A phenylalanine in a surface loop marks the edge of the binding site on this target, a STAS domain protein from Tautonia. Beside it lies a largely hydrophobic patch of helices bordered by charged side chains. The binder is a 90-residue minibinder.

Target sequence: MGVATPEHDAGLYRVVEHGDVVEAAILCRNLPEGLCEALIEQATTRGWSRLMIDCSEVYFLTSLGLGALIRLDRLLRPSGGRLRLFGLKPDLRELFEITRIDRVVQICESREQANSSTW

Starting binder: SSILEKLRDYLKNNEEFTELRKKYLSGEMSAEDFLDKVIELLEKLAEDNEAASFFLNVVETIRRKSPNSERAARYLLNFYALVMAYEASQ

Every structure and binding effect described here is computed, and none is measured.

At the start, the binder makes nearly all its contacts through its fifth helix, with Asn78 against the target's loop and Leu82 in the hydrophobic patch. Each mutant is built on the current lead and compared with it. Replacements always refer to the binder.

## Mutant 1: positions 78 and 86

N78L/Y86Q is computed to be highly unfavorable, and the model cannot place the binder reliably. Binder Asn78 hydrogen-bonds to the backbone of target Tyr59 and Leu61, which a leucine side chain cannot do. Binder Tyr86 has no stable target contact, so the loss of those bonds is the likelier cause, although the replacements are not tested separately.

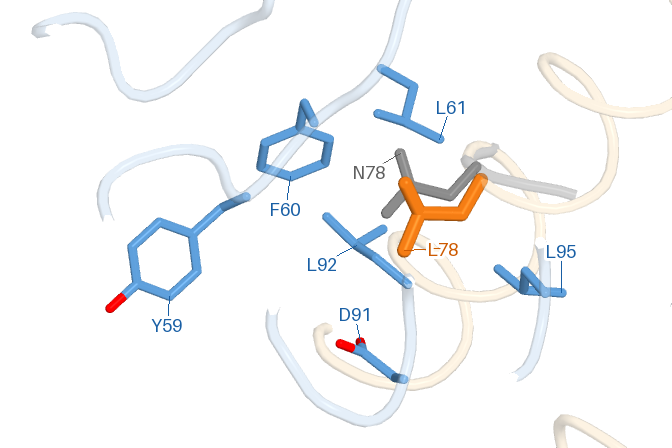
N78L overlaid on the earlier pose near target Tyr59, Phe60 and Leu61, with the old side chain gray, the new one orange and target residues blue. Only one of the repeated predictions is pictured each time, with dashes for its possible hydrogen bonds; the text counts only contacts that most of the models share.

## Mutant 2: position 82

L82W makes a much poorer predicted binder, with no dependable pose. Binder Leu82 nestles among target Leu61, Leu66, Leu95, Phe96, Thr99 and Ile101. Tryptophan is also hydrophobic, but its rigid double ring is probably too large for this pocket.

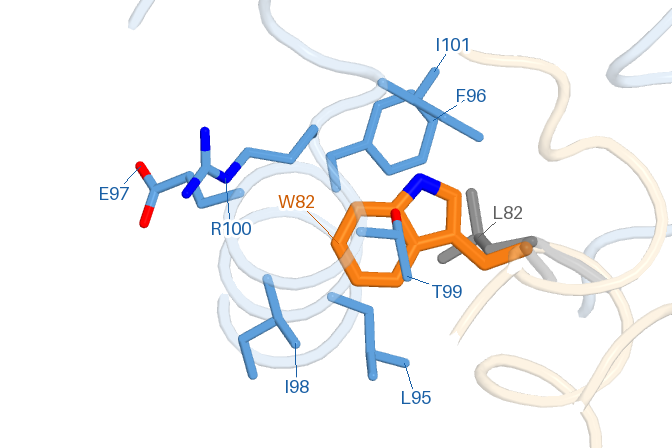
L82W overlaid on the earlier pose, beside target Leu95, Phe96, Thr99 and Ile101.

## Mutant 3: positions 82, 84 and 90

With L82Q/M84H/Q90K, the modelled interface deteriorates sharply and the binding geometry becomes uncertain. Binder Met84 and Gln90 only graze target Ser63 and Arg74, respectively. Suspicion therefore falls on Gln82, whose amide would have to shed water to enter a mostly nonpolar pocket.

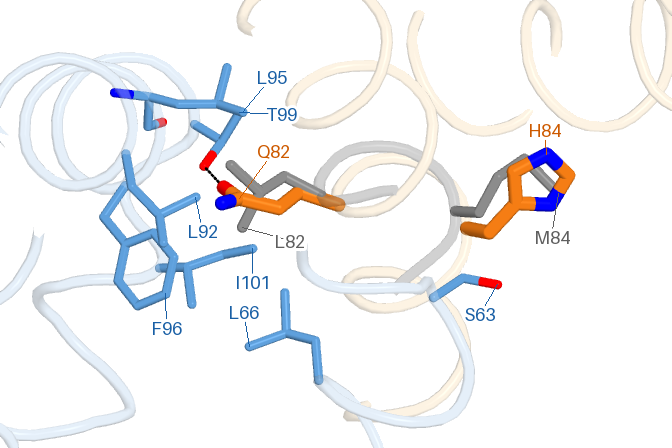
L82Q and M84H with target Ser63, Leu66, Leu95 and Phe96.

## Mutant 4: positions 4 and 82

L4S/L82R is far less likely to bind, by the model, which again settles on no clear arrangement. Arginine would bring a charge into the hydrophobic pocket, a plausible reason for the result. Shrinking Leu4 in the binder's first helix, where it touches target Thr99, may add to the loss.

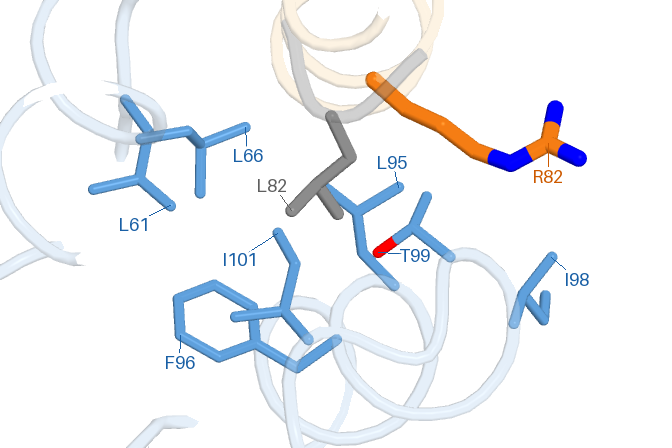
L82R with target Leu61, Leu66, Leu95 and Phe96.

## Mutant 5: position 82

L82I makes the modelled interaction much stronger, and this mutant becomes the current lead. Isoleucine touches the same target residues as leucine, so the contacts alone do not explain the gain. It keeps the same size and nonpolar character but branches closer to the backbone, which may fit the pocket more snugly.

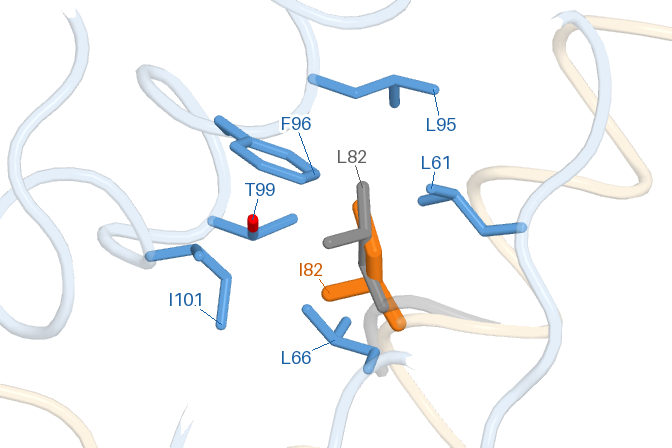
L82I among target Leu61, Leu66, Leu95, Phe96, Thr99 and Ile101.

## Mutant 6: position 88

A88E leaves the modelled interaction essentially unchanged and is not kept. In the current lead, Ala88 near the end of the fifth helix has no persistent target contact. Glutamate rests against target Gly67 and forms a backbone hydrogen bond with target Arg74, showing that added contacts need not bring a predicted benefit.

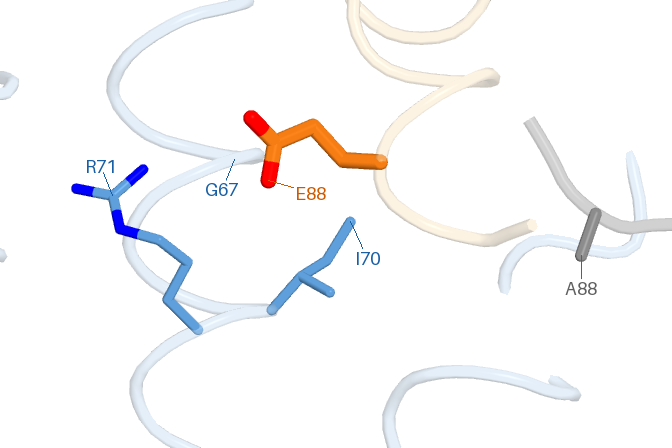
A88E near target Gly67, Ile70 and Arg71, with the old binder overlaid on the new pose.

## Mutant 7: positions 18, 68 and 75

T18I/N68T/Y75F is computed to be unfavorable. Binder positions 18 and 68 make no lasting target contact before or after. Phe75, in the fifth helix, still lies against target Asp91 and Leu95, but lacks the hydroxyl with which tyrosine bonds to target Glu94. That missing bond may account for the decline.

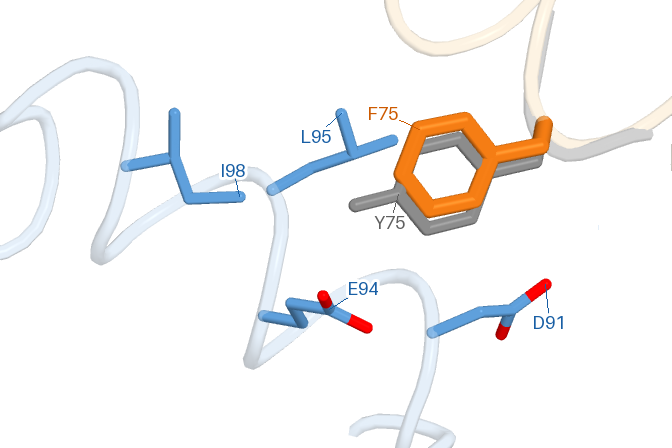
Y75F beside target Asp91, Glu94 and Leu95.

## Mutant 8: position 90

Q90D is about as likely to bind as the current lead, by the model, and is set aside. Neither side chain engages the target consistently from the binder's C-terminus, so the added charge seems to matter little.

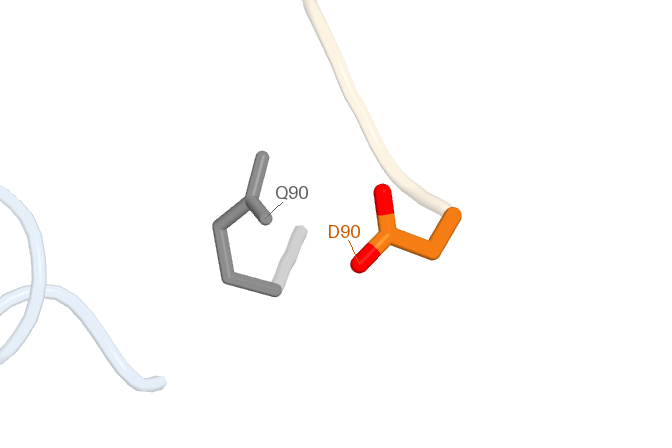
Q90D with the old binder overlaid on the new pose and no target residue close enough to draw.

## Mutant 9: positions 65, 75 and 77

The modelled interface deteriorates badly with K65E/Y75F/L77I. Lys65, in the binder's fourth helix, forms a salt bridge with target Glu94; glutamate loses it and carries the same charge as its former partner. Phe75 gives up the hydrogen bond to that residue too, retaining contact only with target Leu95.

Binder Ile77 preserves leucine's contact with target Phe60, while binder Tyr24 and Met84 gain contacts with target Phe60 and Ser63, respectively. These apparently cannot make up for leaving Glu94 without its partners.

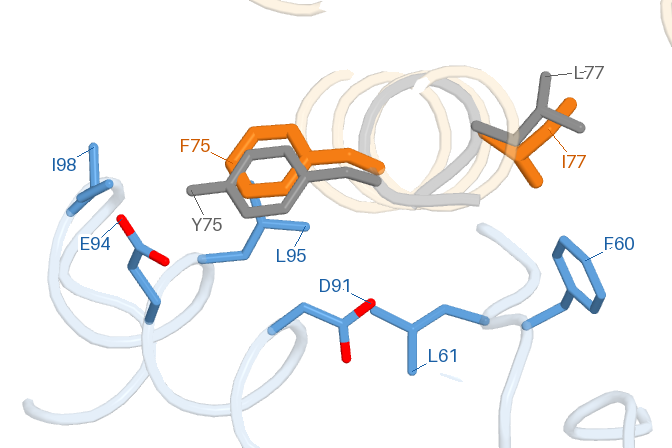
Y75F and L77I with target Phe60, Asp91, Glu94 and Leu95.

## Mutant 10: positions 4 and 89

L4M/S89L is a better predicted binder and takes over as the current lead. Ser89 has no stable target contact in the preceding lead, whereas leucine reaches target Ile70 and Ile101 from the end of the fifth helix. Position 4 makes no consistent contact with either side chain. Wider hydrophobic coverage is the natural explanation, though a contribution from Met4 cannot be excluded.

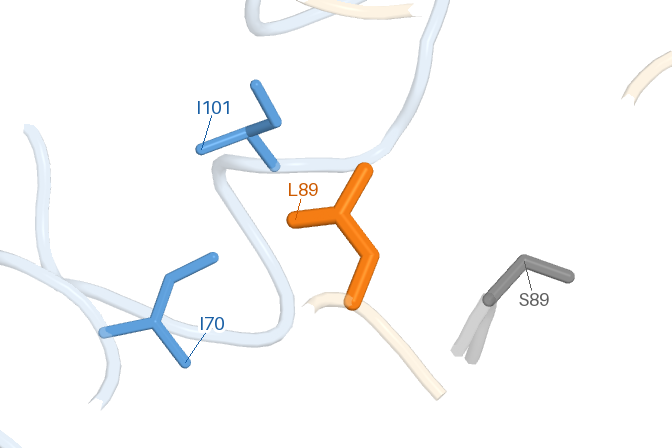
S89L beside target Ile70 and Ile101, with the old binder overlaid on the new pose.

## Mutant 11: positions 77, 78 and 88

L77V/N78S/A88S yields a far poorer predicted binder that the model cannot position with confidence. Beforehand, binder Leu77 only brushes target Phe60, and Ala88 bonds to target Arg74 through the backbone. Serine at 78 is polar, but probably too short to reproduce asparagine's bonds to the target loop. Together with mutant 1, this suggests that both reach and hydrogen bonding matter, although neither mutant isolates the position.

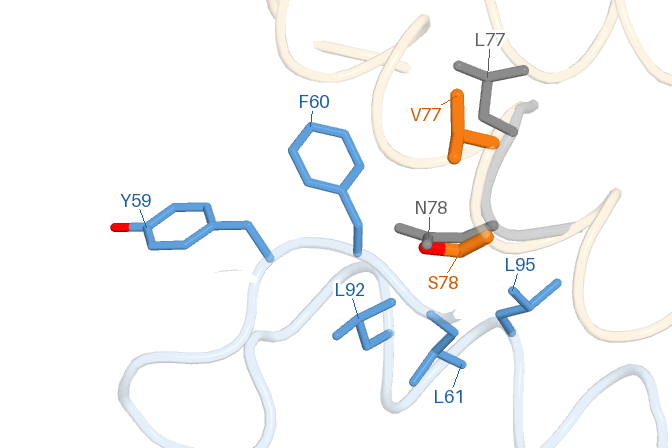
N78S and L77V near target Tyr59, Phe60 and Leu61.

## Mutant 12: positions 46 and 81

A46R/A81S is computed to be roughly neutral, so the current lead stands. Position 46, in the binder's third helix, stays clear of the target. Ser81 keeps alanine's contacts with target Leu61 and Thr62 and adds a hydrogen bond to the Leu61 backbone. Meanwhile, binder Gln90 loses a backbone bond to target Arg74, which may offset it.

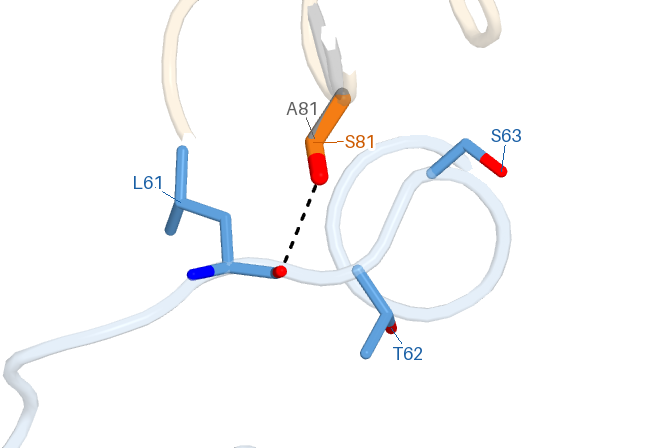
A81S next to target Leu61, Thr62 and Ser63.

## Mutant 13: positions 61, 74 and 75

With T61R/R74T/Y75R, the modelled interface improves, and all three replacements are carried forward. In the binder's fourth helix, Arg61 forms a salt bridge with target Glu94 and lies against Ile98, where threonine had no regular contact. Binder Thr74 still touches target Phe60 but loses arginine's contact with Tyr59 and salt bridge to Asp91. Binder Arg75 takes over that bridge, leaving behind tyrosine's contacts with target Glu94 and Leu95.

Elsewhere, binder Tyr86 gains a hydrogen bond to the backbone of target Thr99 and a contact with Ile101, and binder Met4 meets Thr99. Binder Leu89 loses touch with target Ile101, and binder Gln90 with target Arg74. The rearranged positive charges plausibly suit the target's acidic edge better, but no single replacement can be credited.

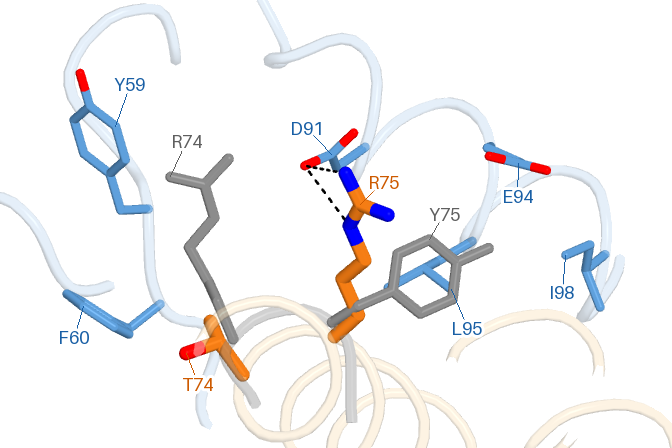
Y75R and R74T with target Tyr59, Phe60, Asp91 and Glu94.

## Mutant 14: position 7

L7V has no appreciable effect on predicted binding and is not adopted. Neither leucine nor the smaller valine holds a target contact from this position in the first helix.

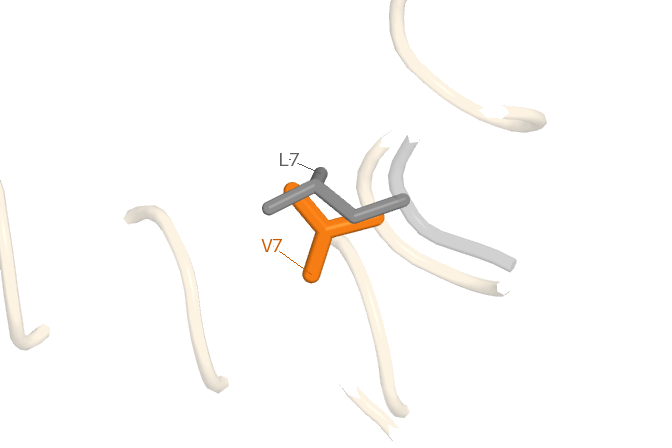
L7V, with no target residue near enough to be shown.

## Mutant 15: positions 74, 75 and 88

The modelled interaction gets much weaker with T74R/R75W/A88E. Binder Arg74 keeps the contact with target Phe60 and restores its bridge to Asp91, but Trp75 loses its own and merely skims target Asp91, Glu94 and Leu95. Binder Glu88 adds salt bridges to target Arg71 and Arg74.

Binder Leu89 regains target Ile101, while binder Tyr86 loses its hold on both Thr99 and Ile101. The bulky tryptophan may unsettle the helix in a way the new salt bridges cannot repay.

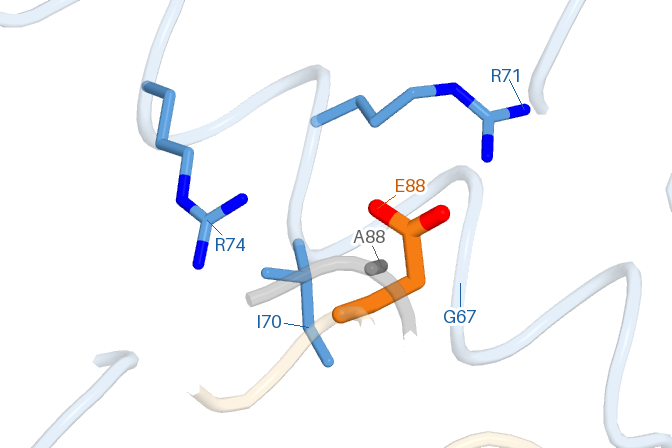
A88E with target Gly67, Ile70, Arg71 and Arg74.

## Mutant 16: positions 49, 75 and 88

N49S/R75W/A88E is less likely to bind, by the model, and the current lead remains. Position 49, in a binder loop, has no steady partner on the target either way. Trp75 lies against target Asp91 and Leu95 but cannot form arginine's salt bridge, while Glu88 again pairs with target Arg71 and Arg74. Since A88E alone is neutral in an earlier lead, R75W is the more probable liability.

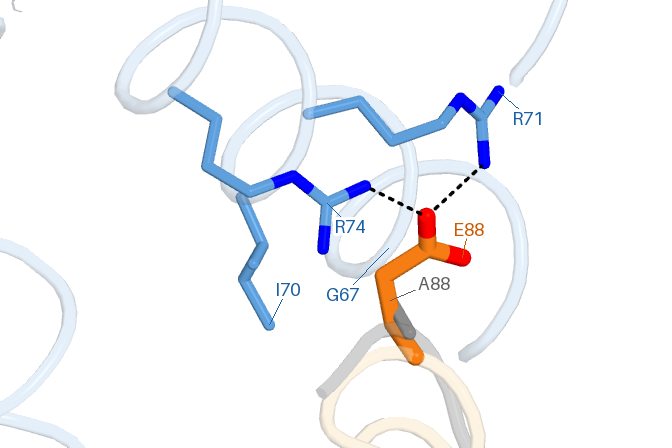
A88E beside target Arg71 and Arg74, with Gly67 and Ile70 nearby.

## What the target wants

The best design overall is mutant 13, carrying L4M/T61R/R74T/Y75R/L82I/S89L. It is a far better predicted binder than the starting design, with a confidently modelled interface.

Final binder: SSIMEKLRDYLKNNEEFTELRKKYLSGEMSAEDFLDKVIELLEKLAEDNEAASFFLNVVERIRRKSPNSERAATRLLNFYAIVMAYEALQ

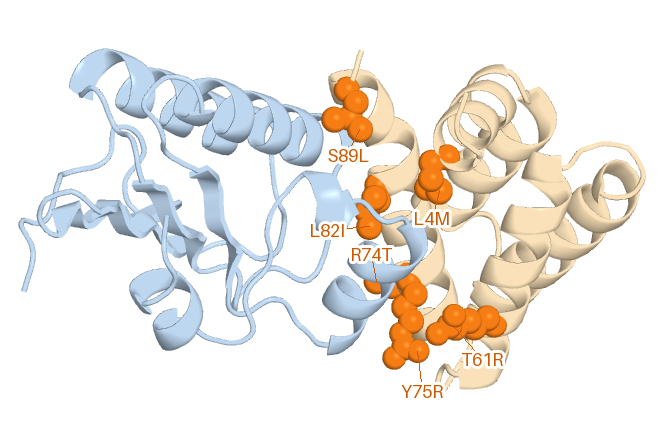
The final complex, with the target pale blue, the binder pale orange and side chains that differ from the start as orange spheres.

The predictions favor a medium-sized aliphatic side chain at binder position 82, with isoleucine the best tested, and Asn78 to bond with the target's loop backbone. Around this core, the binder keeps Phe79 against target Leu95 and Thr99, small residues at 81 and 85, and Tyr86 at target Thr99 and Ile101. Leucine at 89 extends the hydrophobic contact to target Ile70 and Val104.

Along the acidic edge, the model favors positive partners: binder Arg61 and Lys65 for target Glu94, and binder Arg75 for target Asp91. It argues against bulky, polar or charged residues at 82, replacing Asn78, an acid at 65, and phenylalanine or tryptophan at 75, though most of these are seen only in combinations. Extra polar contacts from positions 81 and 88 bring no evident predicted gain.